Ranking minibinder mutants against an SRPBCC domain protein

The target was an SRPBCC domain-containing protein from Nocardiaceae, or possibly one domain of it. The site lay across its beta strands, along with nearby loops and a short piece of helix.

Target sequence: MSNREFTLVRIFDAPRDLVFRAWIEPEQIAEWAGPQGFTTRRDSIVAEPVPGGRYESIMVSDADGTEYRSAGVFREIVEPERLVFTWGDPTGDGGPEHDSVITVTFTDAGNGKTALNFHLLAPGPLSPDDSAAHGWGQSLDRLARTVAKG

Starting binder, 77 residues with two helices: SDGRVLPKAERERVIREFQEQIRDLERLLRRAQARLAELLASGKATDRQIQNVRNNIAELQLEIQQVVDAIADLRAQ

Co-folded model of the target and the binder:
Amino acid sequence: MSNREFTLVRIFDAPRDLVFRAWIEPEQIAEWAGPQGFTTRRDSIVAEPVPGGRYESIMVSDADGTEYRSAGVFREIVEPERLVFTWGDPTGDGGPEHDSVITVTFTDAGNGKTALNFHLLAPGPLSPDDSAAHGWGQSLDRLARTVAKG
Amino acid sequence: SDGRVLPKAERERVIREFQEQIRDLERLLRRAQARLAELLASGKATDRQIQNVRNNIAELQLEIQQVVDAIADLRAQ
């Protein structure tokens, strides 16, 4: 079976604990999660950062109000260096084994900076238009602005 | 300026980790370049398909450069 895979890397001007917490604190998730043109509803965010805990949100298109629900579970949490969680459309037919598995690592890059590595692995054929990488890249750019504020 | 320097052994370990990340990104870059070549050879790819793959290639190249720069910064400490 062919798997869809991509990796995104960003260097953030913030220490690991600040960047890590932005992934698990709903107030922060609401500020950065979602590509350009989308807003994640604060009241939809569930983040229970323990193995098996729920990880969920609804993002809303700014243009027309369409809601997109994503859900998954945390698999590994090693604060402040590593998160592994599943992520997918909870209305899909495939169940958890068809969700993406996302691994985020946070490396102290010296000089008060953090290197974030975002790896996504999902079942399915390789897409000629890797729009998920673009969308997650835009979200990570928003994260960079969120953690730079302090 | 930045106020924090990693201990020498930790710097060496992080550099090795970054080198592995570059290898992974380079593998993905080769896949994207191969995909672009495939699309161009087909004669049937849309401008949008081609542009999306070119954007992904550019993104991977920038990511690799960021990690290379981070290694250089660590070595200069």

Every structure and outcome here was computed, with no measured affinity behind it. Each mutant was built from, and compared with, the best design so far, called the incumbent. All mutations were in the binder.

1. The first mutation was asparagine 56 to leucine, in helix 2, where Asn56 grazed target Asp130. After this change, predicted affinity was far lower, with no reliable bound pose. Leucine may have been a poor neighbor for a carboxylate, though so faint a contact hardly explained the size of the loss.

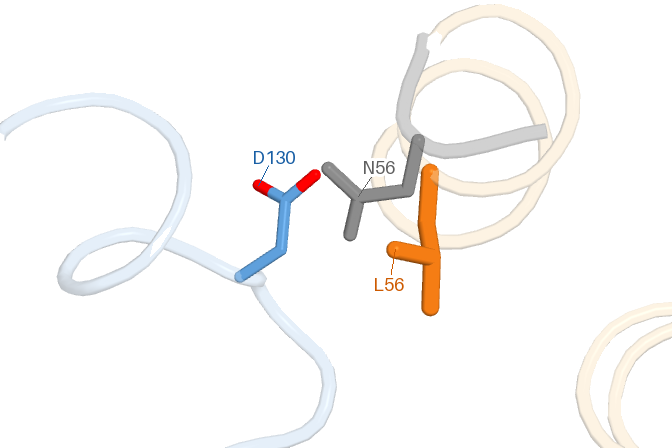
Asparagine 56 to leucine beside target Asp130, with the old side chain gray, the new one orange and target residues blue. Each close-up shows one of several predicted models, with close polar atoms joined by dashes; the text follows the consensus of the predictions, so the two can differ.

2. Aspartate 2 to valine came with leucine 25 to glycine. Asp2, in the N-terminal loop, brushed target Asn111 and Gly112, while Leu25, in helix 1, rested on target Thr7 and Val9. The takeaway for this pair: predicted binding deteriorated sharply, and no dependable pose emerged. Glycine removes packing and destabilizes helices, making it the likelier cause, but the mutations were not separated.

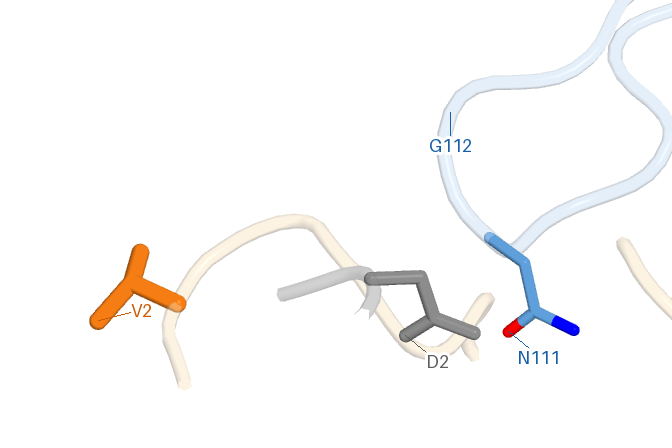
Aspartate 2 to valine near target Asn111 and Gly112, with the mutant laid onto the earlier pose.

3. Valine 5 to proline accompanied glutamine 21 to tryptophan. Val5, in the loop, had no lasting contact, and Gln21, in helix 1, hydrogen-bonded to and packed against target Asn117. Carrying both, the binder formed a modelled interaction far stronger than the incumbent's, and replaced it. Pro5 made no steady contact, but Trp21 covered target Val9, Thr107, Ala115, Leu116 and Asn117. The broad indole ring probably suited this partly nonpolar strand surface, although it was not tested alone.

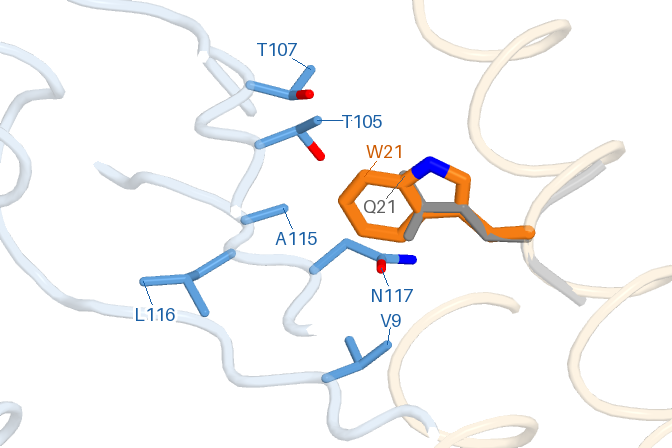
Glutamine 21 to tryptophan among target Val9, Thr107, Ala115, Leu116 and Asn117.

4. Leucine 28 to serine and leucine 39 to serine both fell in helix 1. Leu28 lay against target Glu5 and Thr7, while Leu39 had no regular partner. After these mutations, computed affinity was about the same, and the incumbent stayed. Neither serine held a contact, but binder Arg35 gained a salt bridge and Asn56 a hydrogen bond to target Asp130, perhaps offsetting the lost packing.

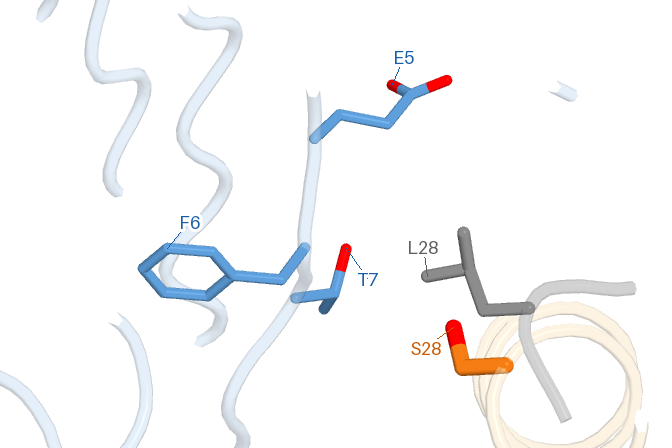
Leucine 28 to serine beside target Glu5, Phe6 and Thr7.

5. Glycine 3 to serine altered a loop residue that skimmed target Asn111 and Gly112. The takeaway: predicted binding held steady. Ser3 only brushed Asn111, so its hydroxyl apparently found little to do.

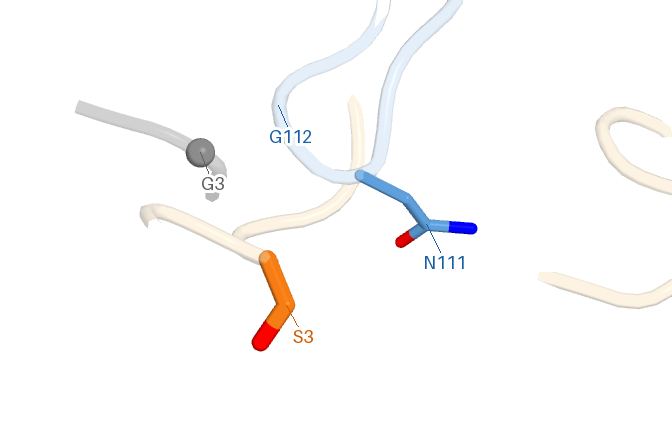
Glycine 3 to serine near target Asn111 and Gly112.

6. Glutamate 17 to glutamine was paired with phenylalanine 18 to serine in helix 1. Glu17 hydrogen-bonded to target Thr107, and Phe18 leaned on target Thr107 and Ala115. With both changes, the binder's predicted interaction was far weaker than the incumbent's, and it could not be placed reliably. Glutamine can still hydrogen-bond, so losing the aromatic ring was the more plausible cause, though this pair could not establish that.

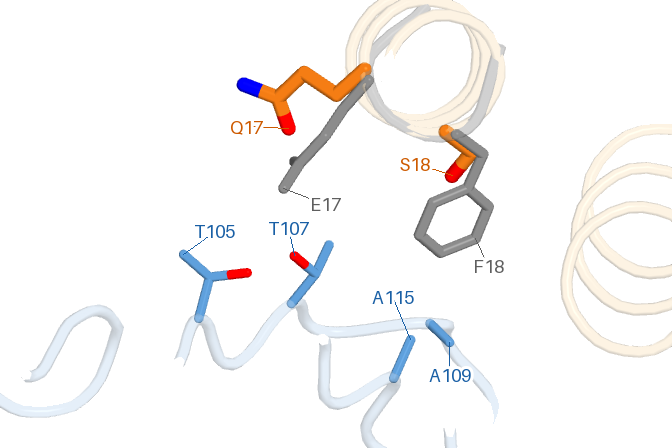
Glutamate 17 to glutamine and phenylalanine 18 to serine, laid onto the earlier pose near target Thr107, Ala109 and Ala115.

7. Phenylalanine 18 to leucine changed only the side chain resting on target Thr107 and Ala115. After this mutation, expected affinity was lower. Leu18 scarcely reached Ala115, suggesting that hydrophobicity was not enough and the position needed the ring's size and flat face.

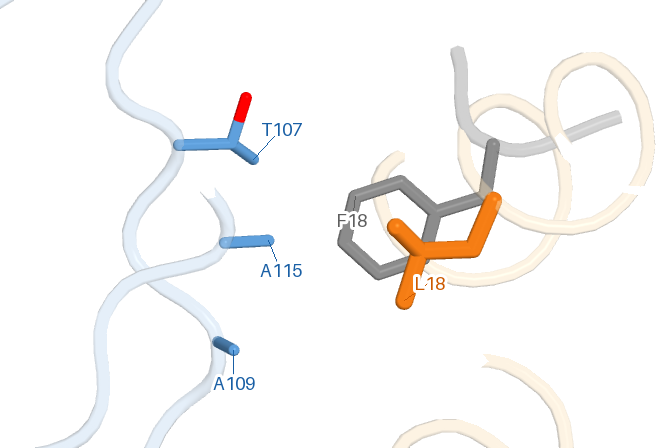
Phenylalanine 18 to leucine beside target Thr107, Ala109 and Ala115.

8. Arginine 4 to lysine came with leucine 25 to phenylalanine. Arg4 lightly touched target Asn111, and Leu25 sat on target Thr7 and Val9. The takeaway here: modelled binding was essentially unchanged. Lys4 had no stable contact, while Phe25 kept leucine's partners. Helix 2 gained packing, but binder Glu17 and Phe18 lost contact with target Thr107, so the shifts may have cancelled.

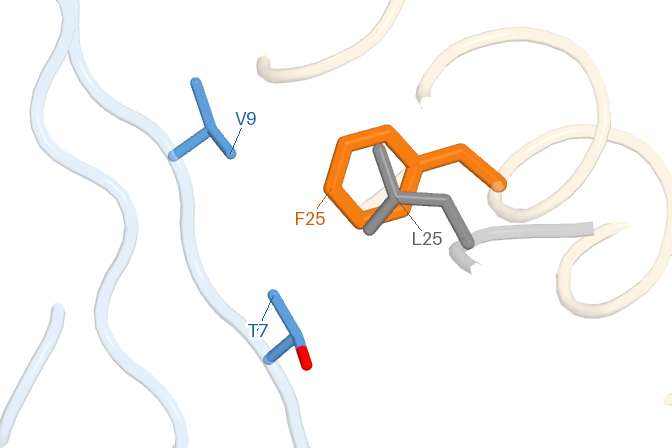
Leucine 25 to phenylalanine beside target Thr7 and Val9.

9. Leucine 74 to valine shortened a side chain late in helix 2 that grazed target Ala109. Carrying it, the binder formed a stronger predicted interaction and became the incumbent. Val74 still only grazed Ala109, which did not explain the gain. However, binder Leu6 now packed against Ala109, Gln77 hydrogen-bonded to its backbone, and Arg4 made a backbone hydrogen bond with target Asn111. The smaller residue possibly let both ends of the binder settle closer.

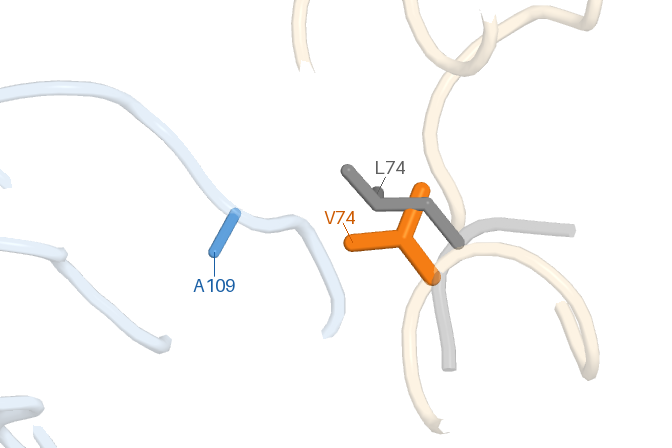
Leucine 74 to valine near target Ala109.

10. Serine 1 to phenylalanine accompanied leucine 28 to glutamine. Ser1 touched target Pro15 and hydrogen-bonded through its backbone to target Asp108, while Leu28 lay on target Phe6 and Thr7. After both mutations, predicted affinity was about the same. Phe1 found no steady partner. Gln28 packed against Thr7 and hydrogen-bonded to its backbone, plausibly an even trade for leucine's contacts.

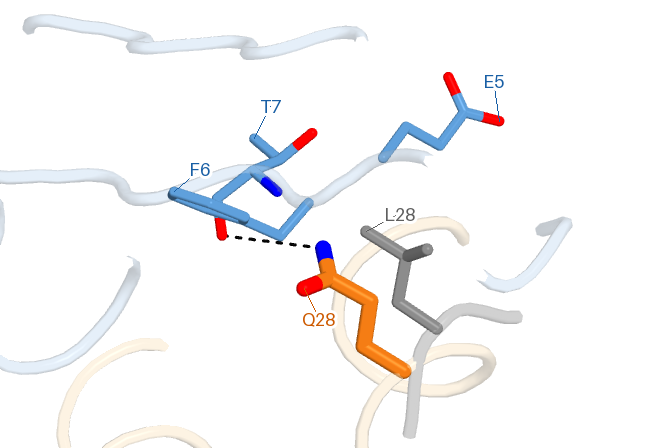
Leucine 28 to glutamine beside target Glu5, Phe6 and Thr7.

11. Serine 1 to glycine was combined with glycine 3 to leucine. Ser1 contacted target Pro15 and Asp108, and Gly3 skimmed target Asn111 and Gly112. The takeaway for this mutant: computed binding stayed level. Gly1 lost serine's contacts while Leu3 settled against Asn111, consistent with a loose terminus that contributed little.

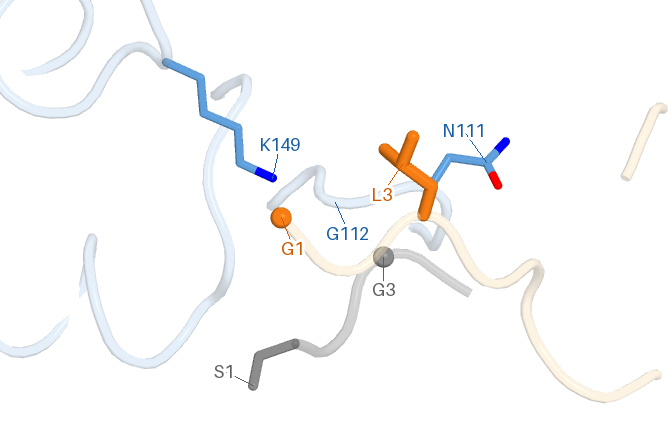
Serine 1 to glycine and glycine 3 to leucine near target Asn111, Gly112 and Lys149, with the old binder laid onto the new pose.

12. Glutamate 59 to leucine and glutamate 63 to serine changed helix 2. Both glutamates formed salt bridges with target Arg10, and Glu63 also packed against target Leu8 and Val9 and hydrogen-bonded to the Val9 backbone. Carrying the pair, the binder had a stronger modelled interaction and took over as incumbent. Leu59 nestled against target Leu8 and Ala133, and Ser63 kept the backbone bond. Binder Leu39 and Asn52 also engaged target Pro128. Burying nonpolar surface likely outweighed the salt bridges, which pay a cost to shed water, but neither mutation could be credited alone.

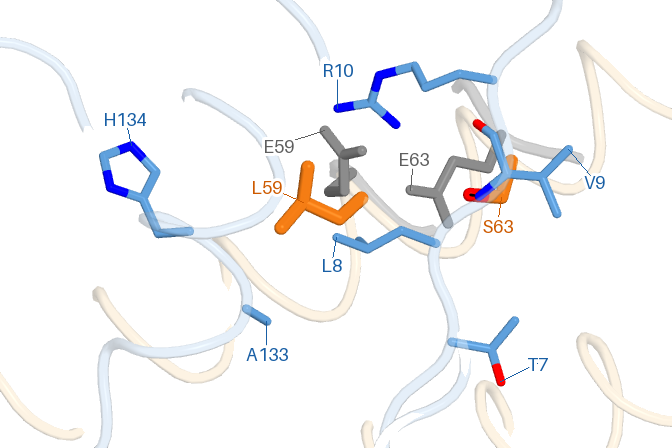
Glutamate 59 to leucine and glutamate 63 to serine among target Leu8, Val9, Arg10 and Ala133.

13. Arginine 4 to lysine came with glutamine 49 to glutamate. Arg4 shared a backbone hydrogen bond with target Asn111. Gln49, in helix 2, packed against target Pro128 and Asp129 and hydrogen-bonded to the latter. After these changes, expected affinity was roughly unchanged. Lys4 preserved the backbone bond, and Glu49 kept the packing but put a negative charge beside Asp129. New packing by binder Gln66 and Ala70 on target Ile11 may have compensated.

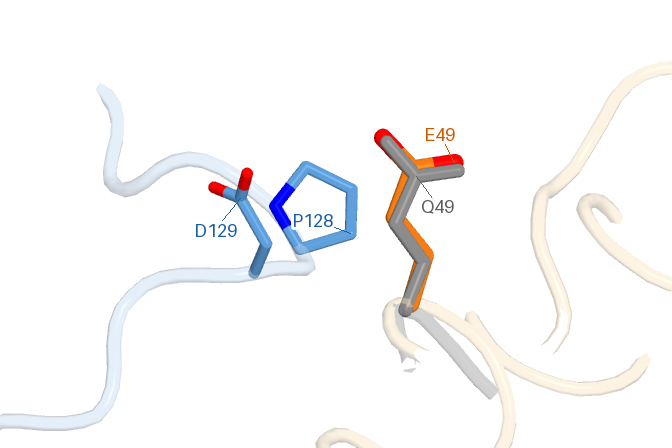
Glutamine 49 to glutamate beside target Pro128 and Asp129.

14. Aspartate 2 to asparagine was paired with glutamate 17 to isoleucine. Asp2 had no persistent contact, while Glu17 packed against and hydrogen-bonded to target Thr107. The takeaway: predicted binding held about steady. Asn2 brushed target Gly112 and Ile17 hardly met Thr107, suggesting that glutamate's hydrogen bond was dispensable.

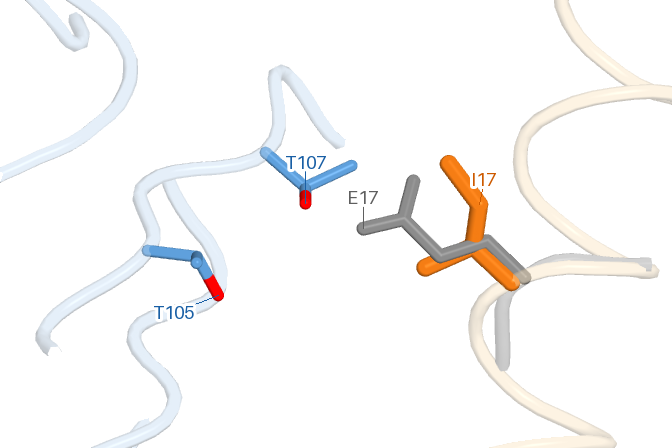
Glutamate 17 to isoleucine near target Thr105 and Thr107.

15. Aspartate 2 to asparagine was then made alone, at a loop position with no regular partner. Carrying it, the binder formed a computed interaction that roughly matched the incumbent's. Asn2 also lacked a partner, and the new contacts of binder Ser1 with target Asp108, Gly110 and Asn111 seemed to count for little.

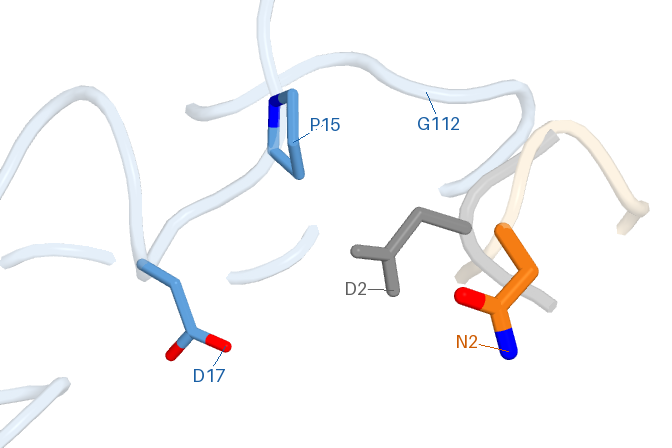
Aspartate 2 to asparagine with target Pro15, Asp17 and Gly112.

16. Glycine 3 to serine accompanied arginine 35 to aspartate. Gly3 skimmed target Asn111 and Gly112, and Arg35, in helix 1, hydrogen-bonded to the backbone of target Leu126. After both mutations, predicted affinity was about the same. Ser3 kept the faint contacts and Asp35 merely grazed Leu126, so arginine's bond probably added little.

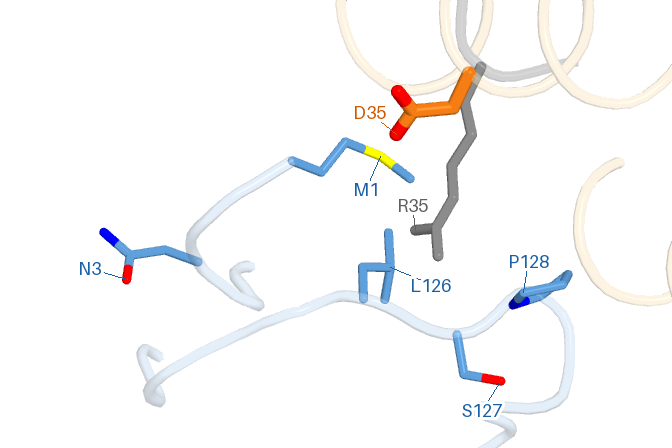
Arginine 35 to aspartate near target Leu126, Ser127 and Pro128.

The best design overall was mutant 12, predicted to bind far better than the start, with a confidently modelled interface. It carried valine 5 to proline, glutamine 21 to tryptophan, glutamate 59 to leucine, glutamate 63 to serine and leucine 74 to valine.

Final sequence: SDGRPLPKAERERVIREFQEWIRDLERLLRRAQARLAELLASGKATDRQIQNVRNNIALLQLSIQQVVDAIADVRAQ

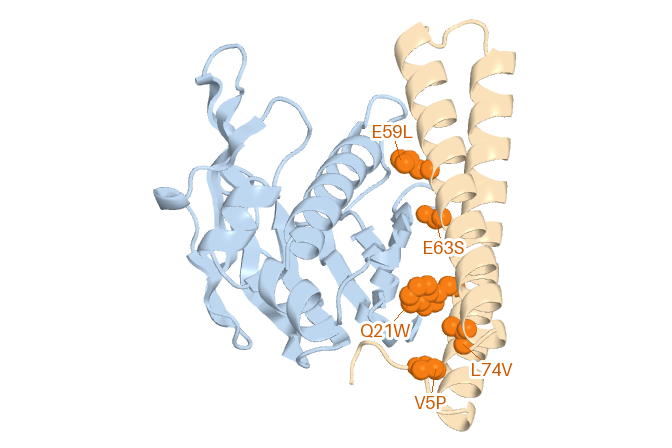
The final complex, with the target pale blue, the binder pale orange and side chains that differ from the start as orange spheres.

The predictions favored a binder that covered this target's strands with nonpolar side chains. On helix 1, that meant phenylalanine at 18 over target Thr107 and Ala115, tryptophan at 21 spanning target Val9 and Ala115 through Asn117, and leucine or phenylalanine at 25 near target Thr7. On helix 2, they favored leucine at 59 against target Leu8 and Ala133, together with serine at 63 bonding to the target's Val9 backbone, and the compact valine at 74.

Binder positions 1 to 4, 17, 28, 35, 39 and 49 tolerated the substitutions tried, and several side-chain hydrogen bonds and salt bridges appeared expendable. The predictions argued against shrinking Phe18, placing leucine at 56 beside target Asp130 and, judging from a double mutant, putting glycine at 25.